# Reshaping a minibinder against RpfG

Let's begin with a helical minibinder of 67 residues, modelled against the cyclic di-GMP phosphodiesterase response regulator RpfG from a Thermoflexales bacterium.

Starting design: MSPRVRRKYRKLLREIKDPKMRKFFFEFIKENFSKRKDFSDDELEEYLEAAKKSVDSVEFKKLYLNQ

Target: MVDPISPSSQVQARILIVDDHPNTGFTLARILEGIRPPVEILIALNGQEALASVGAGVDILIVDYLMPDMTGLELIEQLRALPIRRPARTILISAHYSAELVELSQRVQVDDYLVKPVYPKQIRGLVEGVLCDLQSGKVKVATNESPADQGPSELNDAALEQIDVHEE

Backbone model:
Amino acid sequence: MVDPISPSSQVQARILIVDDHPNTGFTLARILEGIRPPVEILIALNGQEALASVGAGVDILIVDYLMPDMTGLELIEQLRALPIRRPARTILISAHYSAELVELSQRVQVDDYLVKPVYPKQIRGLVEGVLCDLQSGKVKVATNESPADQGPSELNDAALEQIDVHEE
Amino acid sequence: MSPRVRRKYRKLLREIKDPKMRKFFFEFIKENFSKRKDFSDDELEEYLEAAKKSVDSVEFKKLYLNQ
């Protein structure tokens, strides 16, 4: 399925942002909303809202460490105890750097630990990396893909950006 | 904050007409801006624009009124 010629409204990933600060989650959502391929962004203001919003699972969890009802690490542990698919990427954000928090994050196996305010390019890069990995997790056609996935200029029968989607 | 970014910040702040939303924007930027000085001007302007879109959004206002 190649989308270089048609804008796809198909969502490629679900992102849950959990932060109790009124503006942080929405600001991050605005930073991420232009990402391609398109993503669904869910925002929760606390751990309980996040647990209620996760449904069958999310692909990327971005969670603040300090929240009024539980820490972000506690939320991650509770989500992992649910019978749902686990996020491909778990990103902890925090208002301050702490070597103790880094150590706790590693013990909980958080994928990334970022200090607020989060750099726009950094968070977009992390999300884009997950989207790339998710596409690779769908069996790729064994083609020598050209670097021009988007509307390649090879208009002959040698258009090699062919990709199939194969359910494993 | 560079003079370019400060002018952008002031412009965005003036564009927010609702006093309550102006307060949310002001406090959010003050808290985050004063703690970090390693953003480039482009990144900081992008952050400012995103924060402004946030407080202008129906979703943010609706959530605030709900809770």

The binder lies across two neighbouring surfaces. On a target helix running from Pro22 past Ile31, it rests Phe28, Ala50, Ser54, Phe60 and Leu63. Around a target loop bearing Pro117 and Tyr119, it gathers Asn32, Arg36, Asp38, Phe39 and Glu43. The binder's Tyr47 bridges the two.

Every structure and effect here is computed, and none has been confirmed by experiment. Each mutant is built on the best design so far, which we'll call the template, and compared with it.

## Along the target helix

We start with A50T/S54M, in the binder's third helix. Ala50 rests on the target's Ile31, while Ser54 touches the target's Phe26 and hydrogen-bonds to Asn23. Our model suggests that the pair greatly hinders recognition of the target. No reliable binding arrangement emerges. Both side chains grow, so crowding is plausible, though we can't separate their effects.

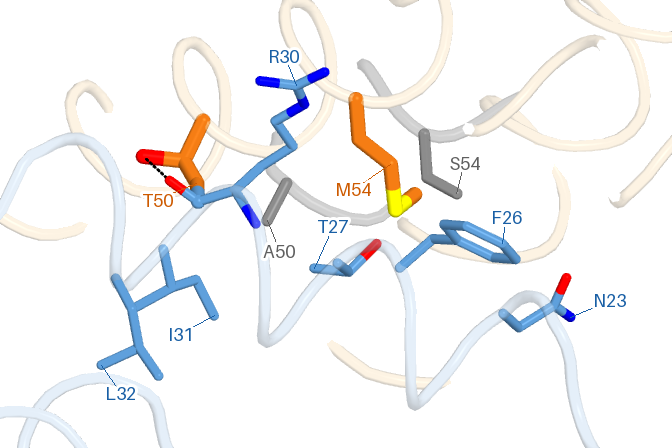
A50T/S54M near Asn23, Phe26, Arg30 and Ile31 of the target, with old side chains gray, new ones orange and target residues blue. Only one of the repeated predictions is pictured each time, with dashes for its possible hydrogen bonds; the text counts only contacts that most of the models share.

Next comes F24W/F39H/F60E. The binder's Phe24, in its second helix, grazes the target's Asn23; its loop residue Phe39 lies on Pro117 and Tyr119; and Phe60, in its fourth helix, covers Pro22, Asn23 and Phe26. Owing to these changes, the complex is predicted to weaken sharply. The binder can't be placed with confidence. Making two nonpolar contacts polar may be costly, but the bulkier tryptophan could contribute too.

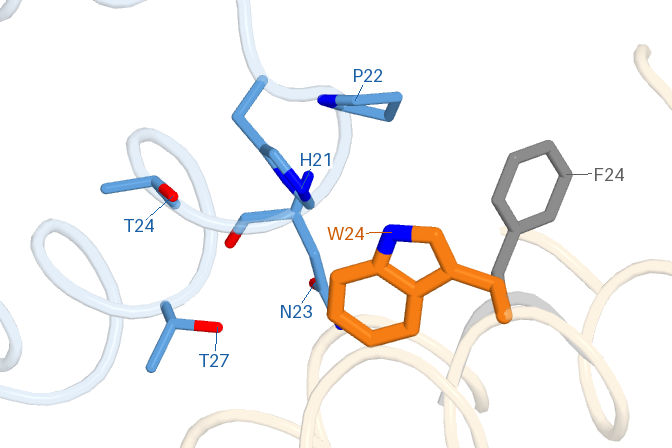
F24W laid onto the earlier design's pose, beside the target's Pro22, Asn23 and Thr24.

Now take F60H alone, replacing the ring that covers the target's Pro22, Asn23 and Phe26. By prediction, this likely makes a far looser binder than the template. Again there is no dependable pose. Histidine is smaller and more polar than phenylalanine, so I infer that this patch prefers a broad, nonpolar face.

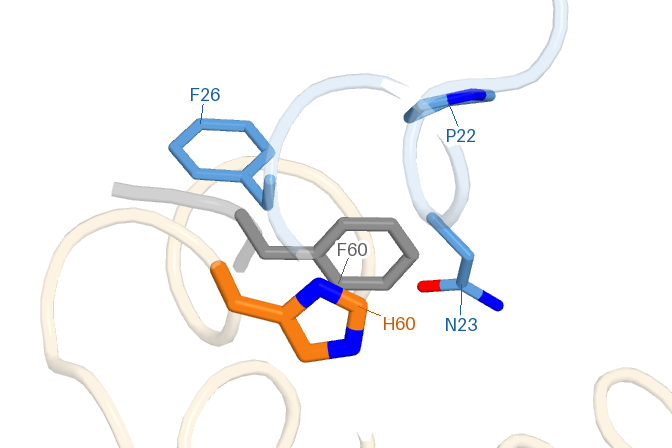
F60H beside the target's Pro22, Asn23 and Phe26.

With F24L we return to the binder residue that only grazes the target's Asn23. Relative to the template, this change greatly strengthens the predicted association, and the mutant becomes our template. Leucine hardly reaches Asn23 either. Elsewhere, the binder's Leu63 gains the target's Pro22, while its Arg36 loses a hydrogen bond to the Val115 backbone and its Glu59 loses a salt bridge to Arg30. These contacts don't explain so large a gain; perhaps leucine lets the binder's helices settle together better.

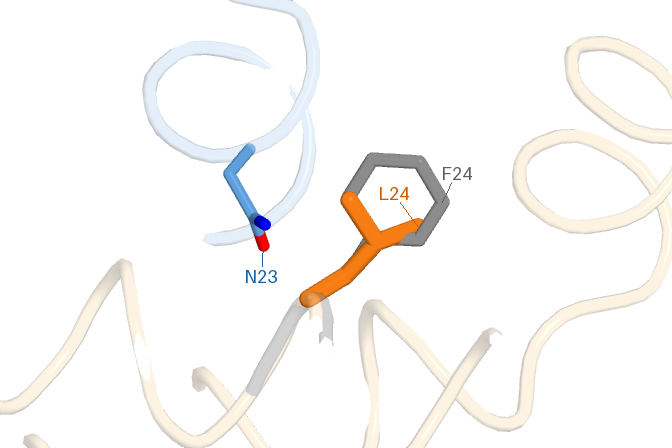
F24L near the target's Asn23, with the old binder laid onto the new pose.

## Around the target's Pro117 and Pro120

Consider N32Q/F39M/E46D. The binder's Asn32 touches the target's Pro117, its Phe39 lies on Pro117 and Tyr119, and its Glu46 meets Pro120 and forms a salt bridge with Arg124. Were the binder to take on all three, the computed result would be an improvement in binding, so we carry them forward. Each new residue keeps the old partners, and the binder's Glu43 now touches the target's Lys121 and hydrogen-bonds to its backbone. The fit around this loop may be subtly better, but no single change can claim the credit.

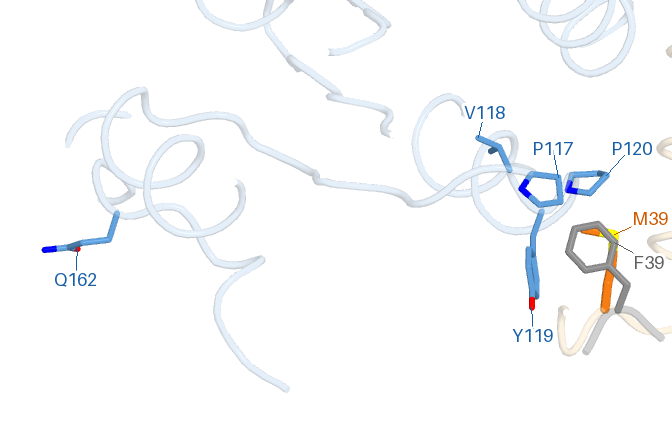
F39M beside the target's Pro117, Val118, Tyr119 and Pro120.

D46L/V55E alters two sites in the binder's third helix. Asp46 touches the target's Pro120 and pairs with Arg124, while Val55 just brushes Asn23. Our model suggests that this mutant hinders recognition, and the template stays. Leu46 still touches Pro120 but can't form the salt bridge, and Glu55 remains at the margin. The lost charge pair is the likeliest cause, although Glu55 may share the blame.

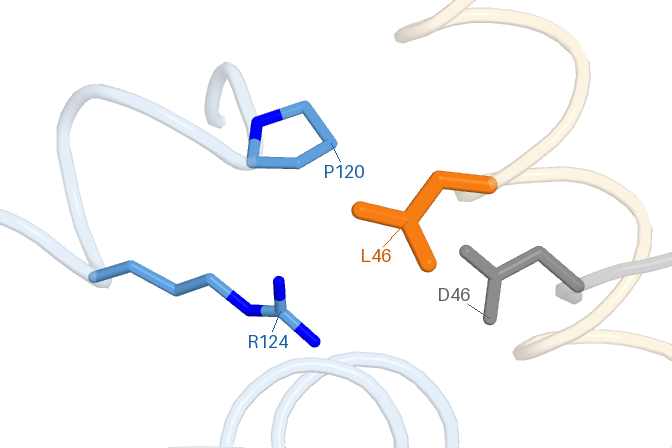
D46L beside the target's Pro120 and Arg124.

Then we have M39F/S57T, both in binder loops. Met39 lies on the target's Pro117 and Tyr119, and Ser57 scarcely reaches Phe26 and Arg30. Owing to this pair, the modelled complex strengthens, giving us a new template. The restored Phe39 keeps both partners, Thr57 now rests against Arg30, and the binder's Arg36 gains a hydrogen bond to the Pro117 backbone. A rigid ring may organize the loop, or threonine's extra methyl group may add useful contact, or both.

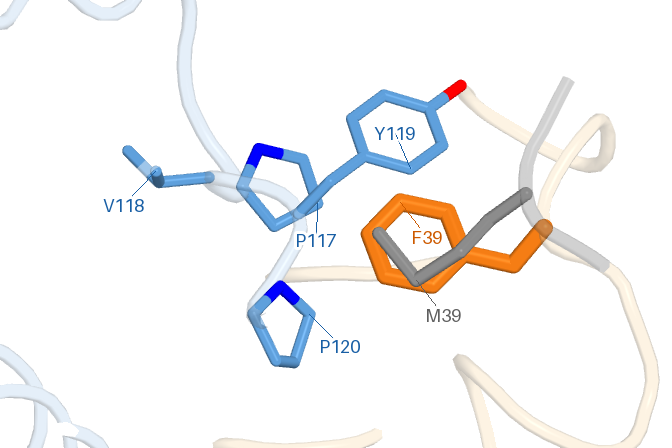
M39F against the target loop from Pro117 to Tyr119, with Pro120 alongside.

## Facing the target's Phe26 and Ile31

S54Q changes the binder's small serine that sits against the target's Phe26. The prediction is that it likely makes a much looser binder than the template. We get no trustworthy placement from which to read contacts. Together with the earlier mutant carrying methionine here, this suggests there is little room for a long side chain.

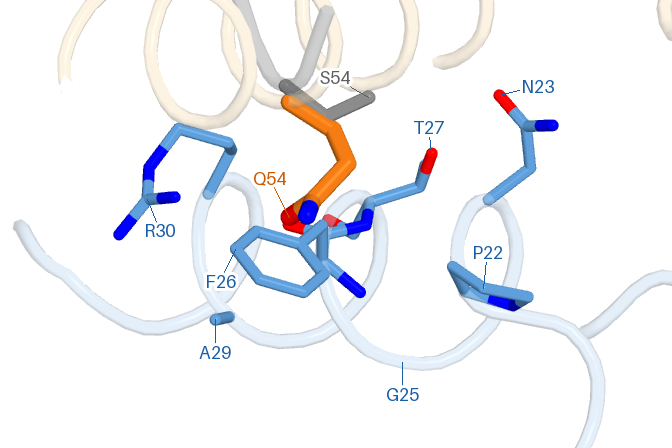
S54Q laid onto the earlier design's pose, among the target's Asn23, Phe26, Thr27 and Arg30.

F33Y/L63A involves both surfaces. The binder's Phe33, in its second helix, touches the target's Pro117, and Leu63, in its fourth, reaches Pro22, Phe26 and Leu45. Relative to the template, the pair weakens the computed association. Tyr33 holds no consistent contact, and Ala63 keeps Pro22 and Phe26 but falls short of Leu45. The binder's Lys35 picks up Pro117, while its Thr57 leaves Arg30. Lost nonpolar contact at either changed site could account for the decline.

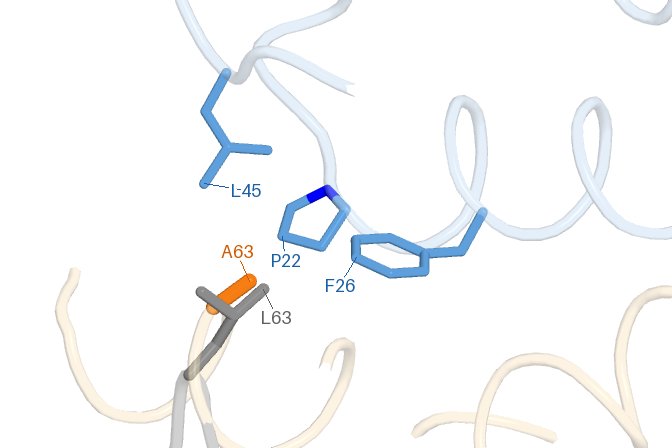
L63A with the target's Pro22, Phe26 and Leu45.

What about A50I? In the template, the binder's Ala50 sits against the target's Arg30 and Ile31. Were the binder to adopt isoleucine, we would expect a large loss of binding. The model finds no convincing way to dock it. Both mutants with a larger, branched residue here fare badly, so the helices probably approach too closely for much more than a methyl group.

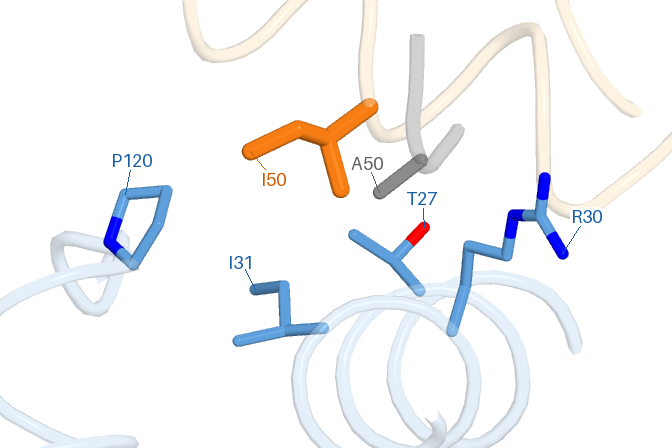
A50I among the target's Thr27, Arg30, Ile31 and Pro120.

## Against the target's Pro117 and Tyr119

F39Y adds a hydroxyl to the binder ring lying on the target's Pro117 and Tyr119. Our model suggests that it hinders recognition of the target. Tyr39 keeps Tyr119 but loses Pro117. The binder's Phe33 also leaves Pro117, and its Arg36 loses the backbone hydrogen bonds to Val115 and Pro117 that it makes in the current template. Accommodating the hydroxyl seems to disturb the whole cluster.

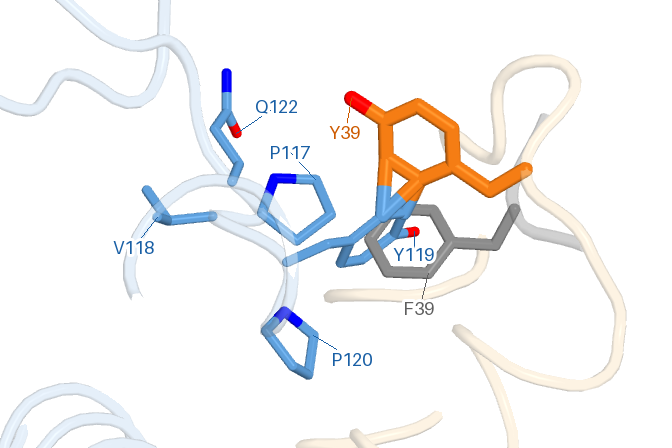
F39Y beside the target's Pro117, Tyr119 and Gln122.

F39R replaces that same ring on Pro117 and Tyr119 with a long, charged side chain. Owing to this change, the predicted complex weakens greatly. The binder shifts on the target, Arg39 retains only Tyr119, and the same Phe33 and Arg36 contacts disappear. Since phenylalanine and methionine both hold Pro117, the site appears to want a nonpolar occupant.

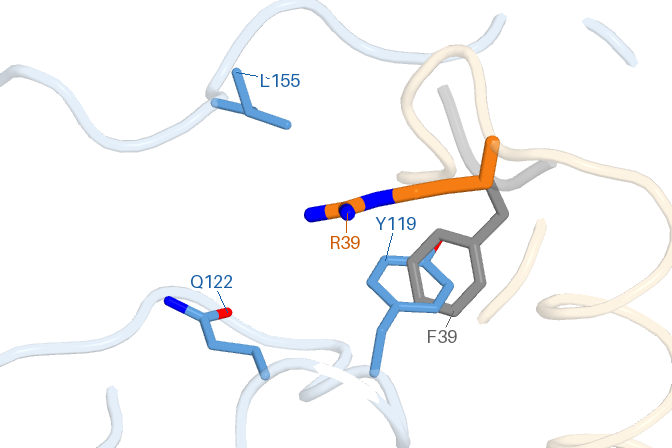
F39R near the target's Tyr119, Gln122 and Leu155, with the old binder laid onto the new pose.

In Q32N/A51G, the binder's Gln32, which touches the target's Pro117, reverts to asparagine, and its Ala51, which skims Thr27, loses its methyl group. The model says this likely yields a far looser binder than the template. Both positions keep their contacts, yet the pose moves. The binder's Phe33 contact and Arg36 hydrogen bond with Pro117 go, as does its Thr57 contact with Arg30, while its Glu43 gains Pro120 and its Tyr64 gains Pro22. Glycine may loosen the third helix, but we can't exclude an effect of the shorter asparagine.

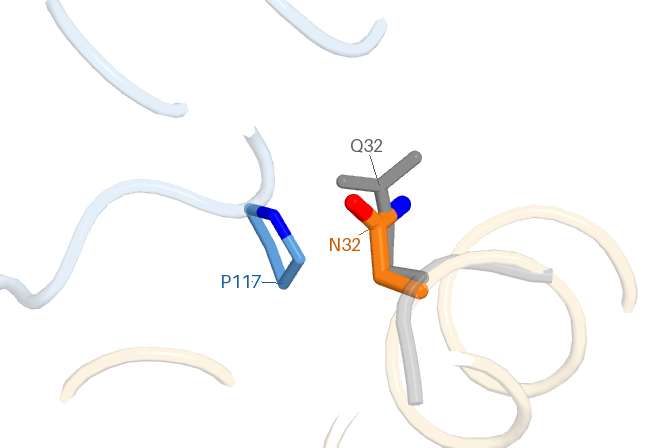
Q32N beside the target's Pro117, with the old binder laid onto the new pose.

## Across both surfaces

L24M/E43Y/F60A spans three binder helices. Leu24 grazes the target's Asn23, Glu43 touches Tyr119 and hydrogen-bonds to the Lys121 backbone, and Phe60 covers Pro22, Asn23 and Phe26. Relative to the template, these changes severely weaken the modelled association. The binder's position becomes uncertain. Given what F60H does, removing that ring is a reasonable suspect, though this mutant doesn't isolate it.

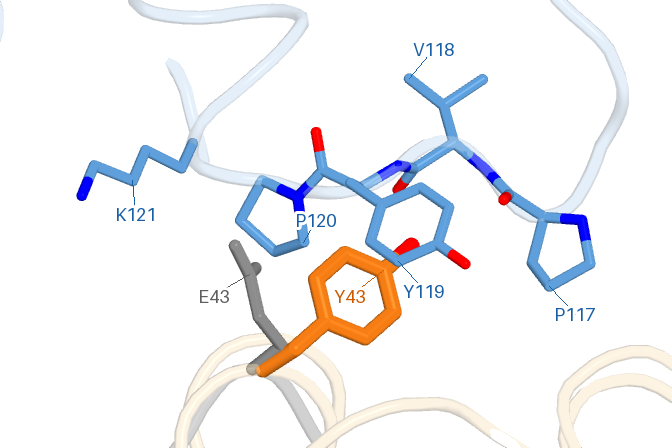
E43Y laid onto the earlier design's pose, near the target's Tyr119, Pro120 and Lys121.

Now consider Y47H/A51M/E59A. The binder's Tyr47 reaches the target's Thr27, Ile31, Pro117 and Pro120, its Ala51 skims Thr27, and its Glu59 leans on Phe26. Were the binder to take on this set, the predicted result would be a major loss of binding. No clear arrangement survives. Histidine may be too small to bridge the two surfaces, though crowding by methionine or the trimmed glutamate could also matter.

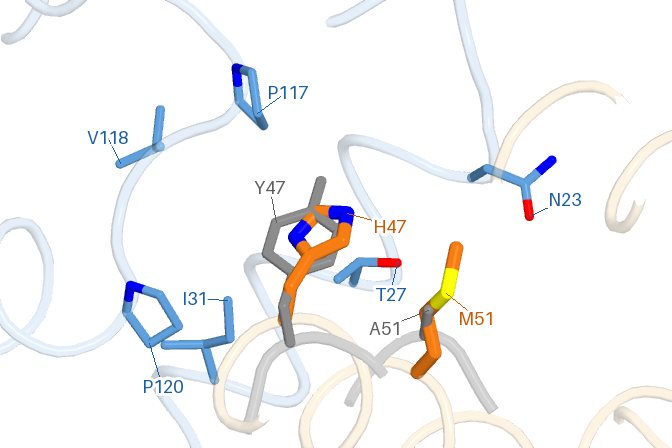
Y47H/A51M laid onto the earlier design's pose, among the target's Thr27, Ile31, Pro117 and Pro120.

F39Q/F60L replaces two binder rings, one on the target's Pro117 and Tyr119, the other on Pro22, Asn23 and Phe26. Our model suggests that the pair strongly hinders recognition, so the template stands. It offers no reliable pose. Glutamine may be too polar for the first site and leucine too small for the second, but their shares are unknown.

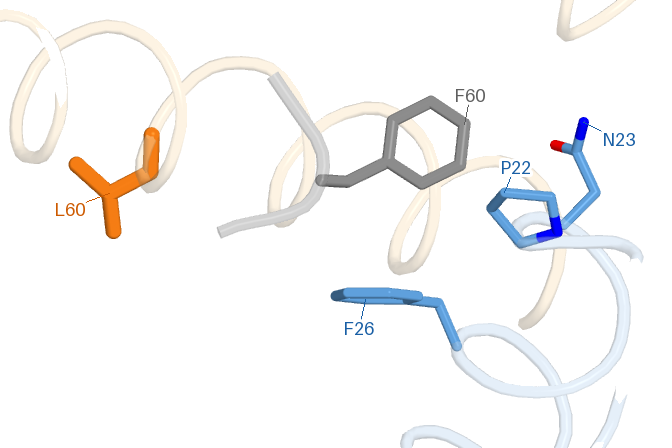
F60L laid onto the earlier design's pose, beside the target's Pro22, Asn23 and Phe26.

## The interface as a whole

The best design overall is the template that emerges from M39F/S57T. It differs from the start by F24L/N32Q/E46D/S57T, has a confidently modelled interface, and is predicted to bind far better.

Final design: MSPRVRRKYRKLLREIKDPKMRKLFFEFIKEQFSKRKDFSDDELEDYLEAAKKSVDTVEFKKLYLNQ

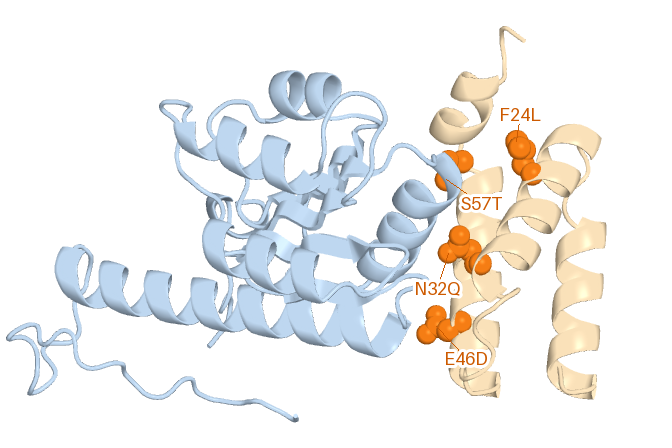
The whole final complex, with the target pale blue, the binder pale orange and the side chains of F24L/N32Q/E46D/S57T as orange spheres.

So what does this target want? The predictions favor a binder with nonpolar rings on both surfaces: Phe60 over the target's Pro22 and Phe26, and Phe39 on Pro117 and Tyr119. The binder's Tyr47 spans the gap and its Leu63 reaches Leu45, though neither is varied alone, and its Phe28 lies on the target helix untested. Where the binder's third helix meets that helix, the predictions favor small residues, Ala50 and Ser54. At the binder's marginal position 24, they strongly prefer leucine to phenylalanine.

Around this core, the favored binder offers polar partners: Arg36 to the target's Val115 and Pro117 backbone, Glu43 to the Lys121 backbone, and an acid at position 46 to Arg124. Its Gln32 and Thr57 belong to improved mutants, without individual proof. What the predictions discourage is bulk at binder positions 50 and 54, polar or charged replacements for Phe39 and Phe60 and, less certainly, giving up the acid at 46 or putting glycine into the third helix.